How does a protein grip a helical surface where exposed aromatic and aliphatic side chains lie among lysines and polar groups? It has to cover the greasy parts without burying charges that have no partner. That is the problem posed by this site on an XRE family transcriptional regulator from Clostridia, and our binder is a nanobody. The structures and binding outcomes that follow come from computation, and none has been measured.

The target sequence is: MNNTLGDKIKHLLFLRSMKQADLVKVSGVSKATISELINNKQKNPSIETIEKIAKALRVSPLYFLEENAVTPLEVAPHLPQHIREFILNSENMDYIVLAHKLKSKNLPVEVMEKIIESYESLIQNKKYANS

The starting nanobody is: QVQLVESGGGLVQAGGSLRLSCAASESISSIDFMGWFRQAPGPEREFVATIAIKSGTTYYRNSVKGRFTISRDNAKNTVYLQMNNMKPEDTAVYYCAAPGPSEGNPDDYDIYWGQGTQVTVSS

Predicted starting complex, target first:
Amino acid sequence: MNNTLGDKIKHLLFLRSMKQADLVKVSGVSKATISELINNKQKNPSIETIEKIAKALRVSPLYFLEENAVTPLEVAPHLPQHIREFILNSENMDYIVLAHKLKSKNLPVEVMEKIIESYESLIQNKKYANS
Amino acid sequence: QVQLVESGGGLVQAGGSLRLSCAASESISSIDFMGWFRQAPGPEREFVATIAIKSGTTYYRNSVKGRFTISRDNAKNTVYLQMNNMKPEDTAVYYCAAPGPSEGNPDDYDIYWGQGTQVTVSS
């Protein structure tokens, strides 16, 4: 499977047994815009356009926003299923952004793990004190 | 316009195997991906498996993972679906499909379908 936005749209149309015209109708995105995306003539559509297409194809907008060669399918065999599902779920966007931010600041994973452990201990002690 | 012809359907006992073939009228090496879909009596045709022809990357419906294998043979312009450990719920008409440019407008996307082949799994 190719990595471009257009290739992802084509593959999802194929999986959903949808024609391009069906996507135009359901998404409300113009035929010209969808044609340009599918043919890789437009690579940077607005976020609103991406959201409309993702809703019509019943996927997370995050699936379309990945610009790197690595797709969920290309990485999926090497990731646990619960991690793949986490990454593709749009409700988890804030956690994904946070993880990227932590990495971009070079914060050590070991330190973050200790902070989480300390917080868990605090919560456990609070439960115990309140029971 | 690509034409697709399925073969290999039939009756099989539960737990058995069948292999479907889909012959394309032109070289499949120029096709982005091909796939198998199925339709039981009822509402909608559902995807079963897809293969990206260039990379060989496969994608499966969850209910067939580990039982079905899609593959291609570019020299024969053919895509296969190996169906193992078949179940009564696999009973359907199986269709081969490929995307391609719309008739008369190469910038538009369309889906081209074979005629379908019946697969029946008896209990």

Residues are numbered sequentially along each chain, with no antibody numbering scheme. At the start, the nanobody's Phe33, Phe37, Thr50, Ala97, Pro99 and Ile111 surround the target's Phe14, while its Phe47 and Tyr59 cover the target's Leu15. Binder Thr50 also hydrogen-bonds to target His11. Each step mutates the best nanobody so far, which we call the template, and is compared with it.

What happens if we begin in CDR1 with Asp32His/Phe33Tyr? The variant is predicted to bind worse, and the template stays. Asp32 forms a salt bridge with the target's Lys10, and Phe33 rests against the target's Lys10, His11 and Phe14. The variant cannot be placed reliably, so we have no new contacts to read. Losing the charge or bringing a hydroxyl into a snug spot could be responsible.

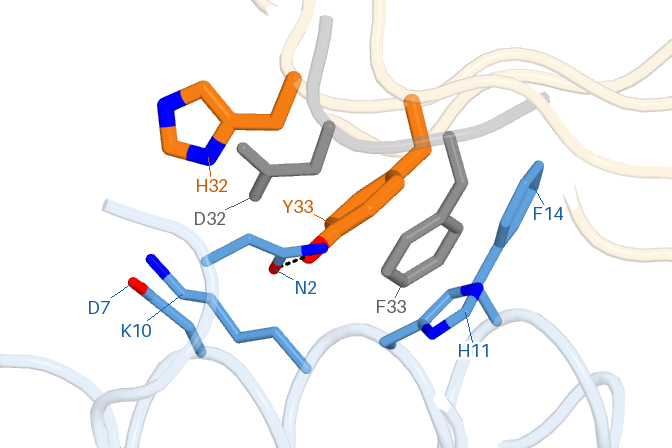
Asp32His/Phe33Tyr near the target's Lys10, His11 and Phe14, with old side chains in gray, new ones in orange and target residues in blue. In every panel, a dashed line is a polar contact in that particular model; some don't hold up in repeat predictions, and the text doesn't count them.

How about Pro106Ile/Tyr109Trp in CDR3? Predicted affinity is about the same, and neither mutation is kept. Position 106 has no lasting contact either way. Tyr109 lies against the target's Lys10 and Ile38; tryptophan keeps Lys10 and trades Ile38 for Leu13 and Gln20. Both have a backbone hydrogen bond to Gln20, so the larger ring seems merely to exchange comparable contacts.

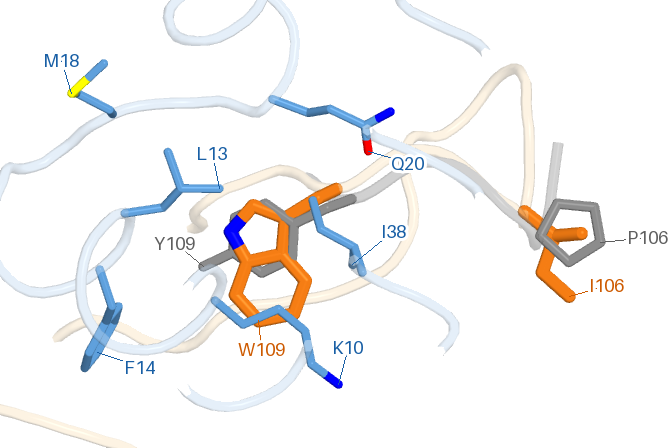
Pro106Ile/Tyr109Trp, with target residues including Lys10, Leu13, Gln20 and Ile38.

What does Asp32His do in different company, as Asp32His/Pro99Leu? This pair outperforms the template in silico and replaces it. His32 lies against the target's Lys10 and hydrogen-bonds to it in place of the salt bridge. Pro99 touches the target's Phe14, whereas leucine reaches both Phe14 and Lys10. Elsewhere, binder Asp108 loses its salt bridge to target Lys31, and binder Asp110 leaves target Lys19.

Most of a lysine side chain is hydrocarbon, and covering that stalk may be worth more than exposed salt bridges, though we cannot divide the credit between the mutations. We also see that His32 can be tolerated, which casts suspicion on Tyr33 in the first step.

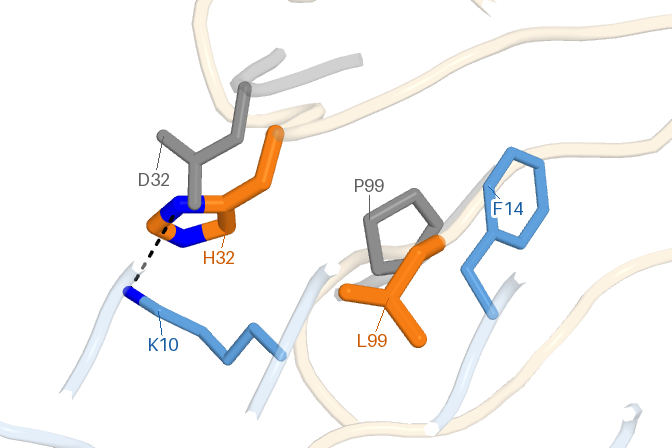
Asp32His/Pro99Leu beside the target's Lys10 and Phe14.

What do you expect from Gly100Lys, next door in CDR3? The variant is expected to be a stronger binder and becomes the template. Neither glycine nor lysine holds a contact with the target here, so direct contacts do not explain the gain. Other things shift: the binder's His32 moves its hydrogen bond from target Lys10 to Asp7, its Asp108 gains one to target Gln20, and its Trp113 settles against target Ser17. Replacing a flexible glycine may alter how the loop sits.

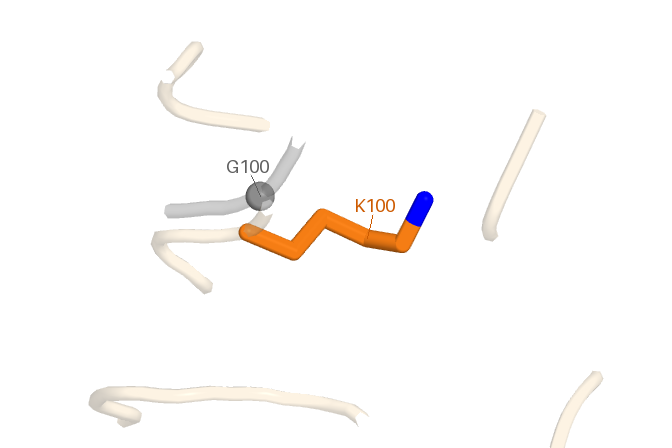
Gly100Lys, with no target residue near enough to be drawn.

And if we try Tyr109Val/Asp110Glu further along the loop? Predicted affinity increases, and both mutations are carried forward. In the template, Tyr109 hydrogen-bonds to the target's Lys10. Valine gives that up but still touches Lys10 and Ile38 and keeps the backbone bond to Gln20. Position 110 stays free of the target, and binder His32 loses its bond to target Asp7. A ring is evidently unnecessary at 109, but the contacts do not account for the improvement, and either mutation could be its source.

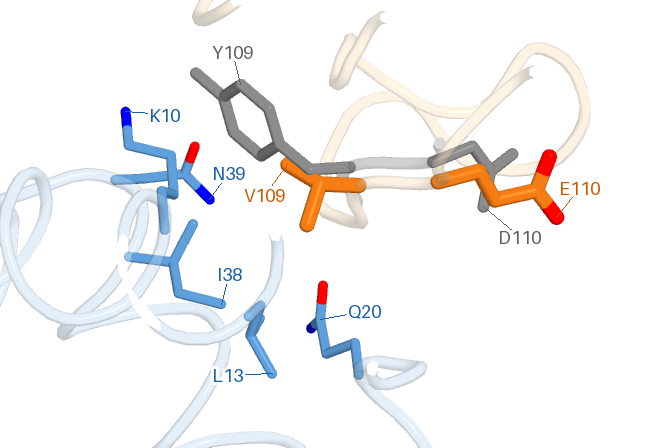
Tyr109Val/Asp110Glu, with target residues including Lys10, Gln20 and Ile38.

What does Gly35Tyr do at the end of CDR1? It scores far below the template and is dropped. Gly35 only grazes the target's Phe14, and with tyrosine there is no trustworthy model of the complex. This is a single mutation, so the cause is isolated. The likely reason is that glycine leaves room for Phe14, and a second ring competes for that space.

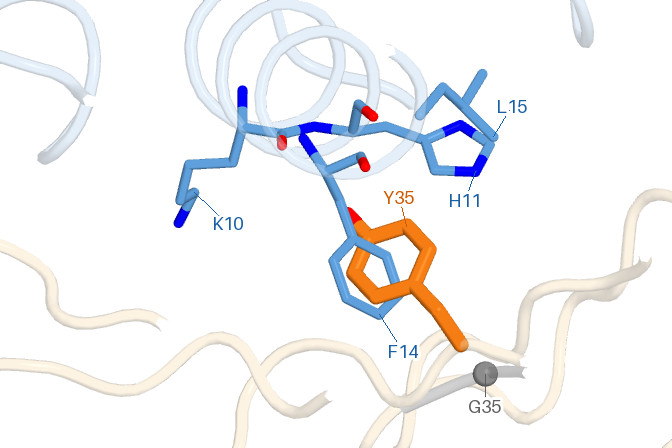
Gly35Tyr laid onto the template's pose, near the target's Lys10, His11, Phe14 and Leu15.

Suppose we combine it with a smaller neighbor, in Phe33Val/Gly35Tyr? This variant is also predicted to bind far worse, and its position on the target is uncertain. Valine would offer less surface to the target's Lys10, His11 and Phe14 than Phe33 does, and it fails to compensate for the tyrosine. Since Gly35Tyr alone causes a large drop, we learn little about valine itself.

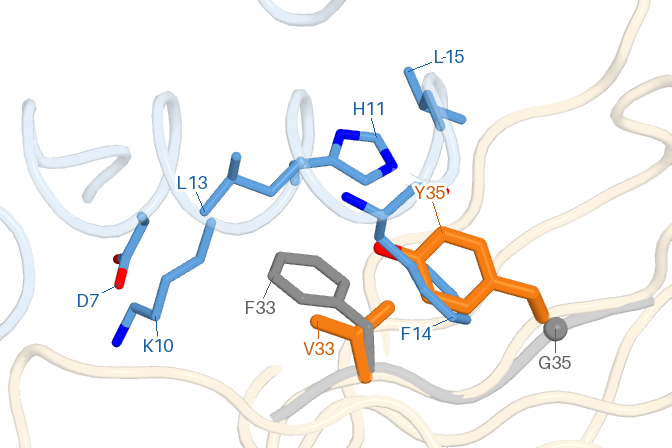
Phe33Val/Gly35Tyr laid onto the template's pose, near the target's Lys10, His11 and Phe14.

How does Phe33Ser/Asn105Leu fare? Predicted affinity decreases sharply, with no dependable binding mode, and we keep the template. Asn105, in CDR3, has no regular target contact to lose. Serine at 33, however, removes the ring that spans the target's Lys10, His11 and Phe14. That is the more plausible cause, although an effect of leucine on the loop cannot be excluded.

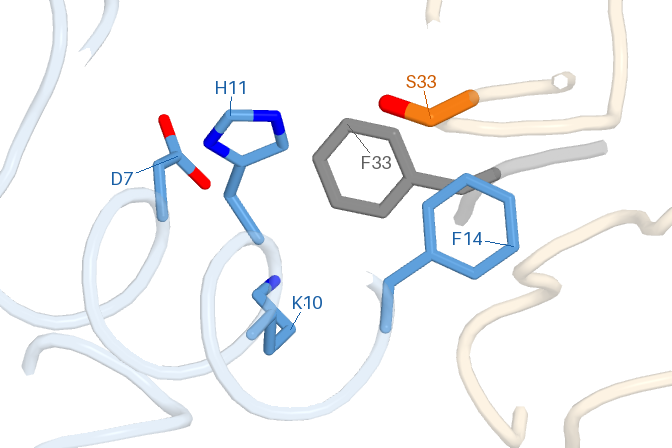
Phe33Ser near the target's Asp7, Lys10, His11 and Phe14.

Turning to CDR2, what comes of Thr57Phe? It scores about level with the template and is not adopted. Thr57 makes no consistent contact, while phenylalanine reaches the target's Asn2, Val70 and Thr71; binder Phe33 now touches Asn2 as well. These additions lie at the rim of the site, where they may be too exposed or mobile to count for much.

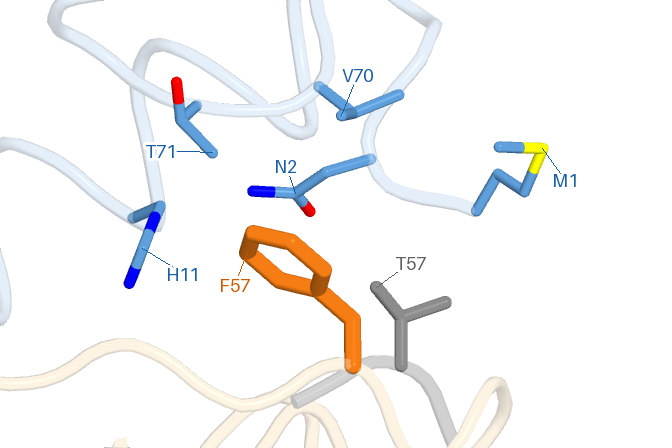
Thr57Phe, with target residues including Asn2, Val70 and Thr71.

What about Thr50Tyr/Ile111Tyr, in CDR2 and CDR3? The pair underperforms by a wide margin in silico and is discarded. Thr50 hydrogen-bonds to the target's His11 and touches Phe14, while Ile111 meets the target's Phe14 and Ser17. The variant has no convincing placement. Either tyrosine could crowd Phe14, and the one at 50 also removes a hydroxyl well positioned for His11.

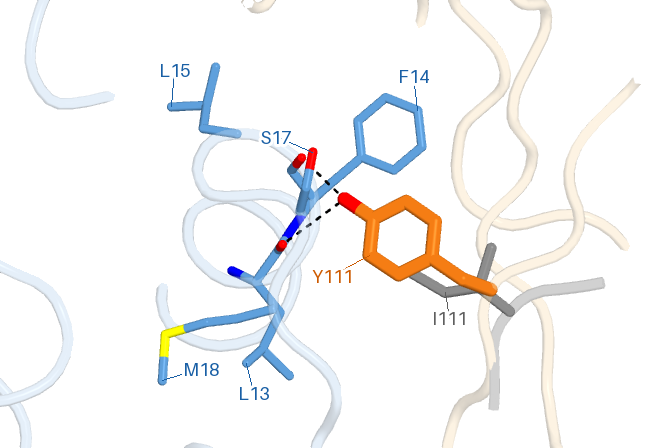
Ile111Tyr near the target's Leu13, Phe14, Leu15 and Ser17.

Back at position 57, how does Thr57Val compare? Predicted binding is essentially unchanged, as is the template. Valine swaps threonine's hydroxyl for a methyl, and neither residue keeps hold of the target. Together with the phenylalanine result, this suggests a permissive position.

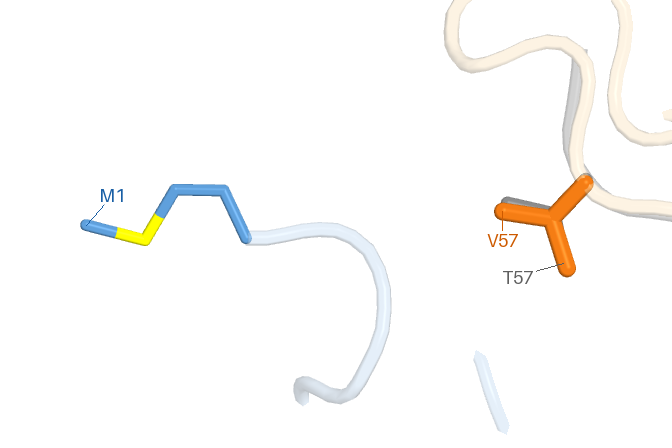
Thr57Val near the target's Met1.

What follows from Phe33Asn/Asp107Tyr? The variant is expected to be a much weaker binder and is set aside without a reliable structure of the complex. Asparagine puts a small polar amide where Phe33 covers the target's Lys10, His11 and Phe14. Asp107, in CDR3, makes backbone hydrogen bonds with the target's Ser35 and Asn39, and a bulky tyrosine might disturb that approach. Either loss could matter.

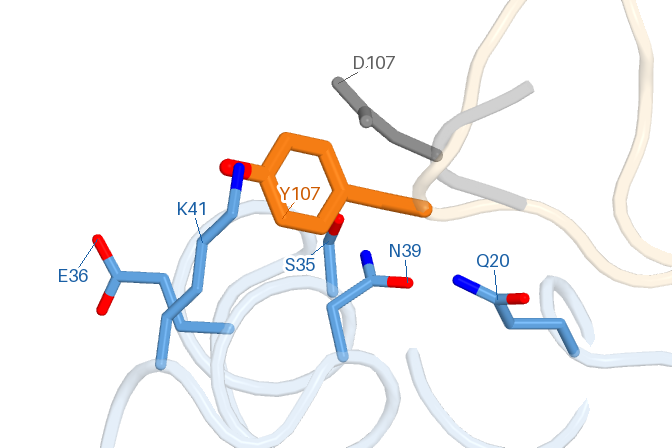
Asp107Tyr laid onto the template's pose, with target residues including Ser35 and Asn39.

What difference does one methylene make, in Asp108Glu? The variant scores much like the template, which remains. Asp108 touches the target's Gln20 and hydrogen-bonds to it. The longer glutamate still touches Gln20 but exchanges that bond for a salt bridge with target Lys31, while binder Val109 loses contact with target Ile38. Gains and losses appear to cancel.

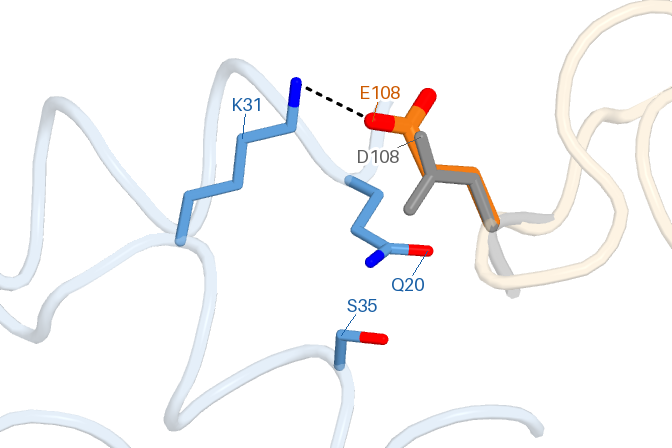
Asp108Glu near the target's Gln20, Lys31 and Ser35.

Now, what would Tyr59Arg do in CDR2? Predicted affinity decreases, so tyrosine stays. Tyr59 lies across the target's His11, Leu15 and Thr71, and arginine retains His11 and Leu15 but loses Thr71. A flexible, charged chain is probably a poorer cover for this patch than a broad ring.

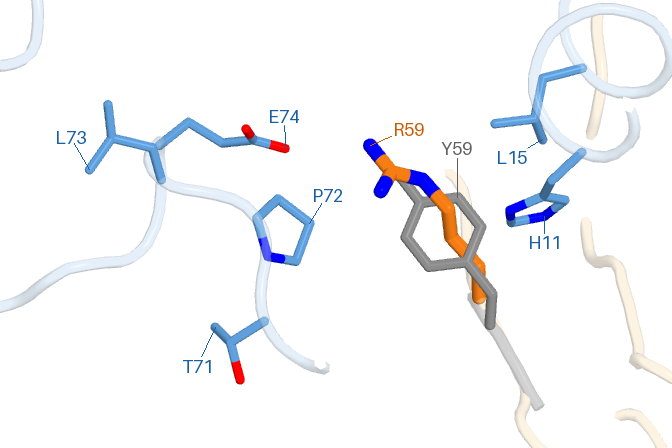
Tyr59Arg, with target residues including His11, Leu15 and Thr71.

And what of Phe33Arg/Tyr59His? This pair scores far below the template, cannot be positioned with confidence, and is not kept. Arginine at 33 would bring positive charge beside the target's Lys10, and histidine at 59 would offer the target's His11, Leu15 and Thr71 a smaller, more polar ring. Both are plausible liabilities that this step cannot separate.

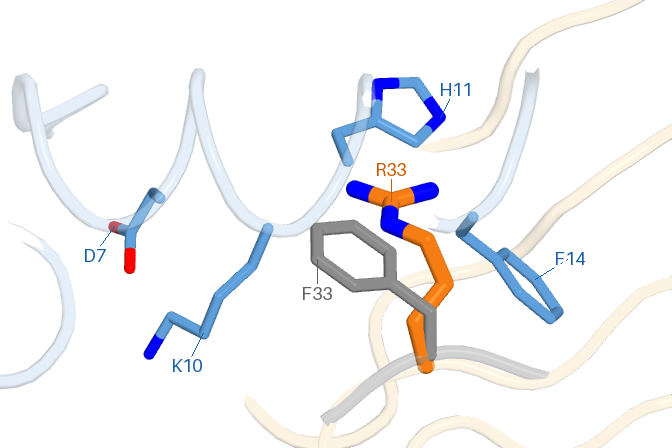
Phe33Arg laid onto the template's pose, near the target's Asp7, Lys10, His11 and Phe14.

The best design overall is therefore the template from the fifth step, carrying Asp32His/Pro99Leu/Gly100Lys/Tyr109Val/Asp110Glu. It is predicted to bind far better than the starting nanobody, and its interface is modelled with confidence.

Its sequence is: QVQLVESGGGLVQAGGSLRLSCAASESISSIHFMGWFRQAPGPEREFVATIAIKSGTTYYRNSVKGRFTISRDNAKNTVYLQMNNMKPEDTAVYYCAALKPSEGNPDDVEIYWGQGTQVTVSS

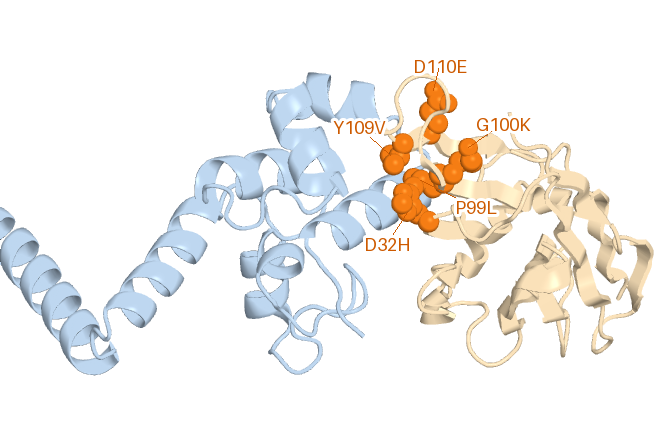
The final complex, with the target in pale blue, the binder in pale orange and side chains that differ from the start as orange spheres.

So what does this target want? The predictions favor a close, largely nonpolar pocket for its Phe14, built from the binder's Phe33, Phe37, Thr50, Ala97, Leu99 and Ile111, with Gly35 leaving room. The target's Lys10 is covered by binder His32, Phe33, Leu99 and Val109 and needs no salt bridge. Its Leu15 sits against the aromatic rings of binder Phe47 and Tyr59. Polar anchors run from binder Thr50 to target His11, from binder Asp108 and the Val109 backbone to target Gln20, and from binder Asp107 to target Ser35 and Asn39. Binder Lys100 is favored too, apparently indirectly.

The predictions argue against bulk at binder position 35, arginine at 59, and tyrosines at 50 and 111 together. They also favor keeping Phe33, since every variant that replaces it falls behind, although always alongside another mutation. Extra rim contacts from position 57, or a salt bridge from 108, bring no clear predicted gain.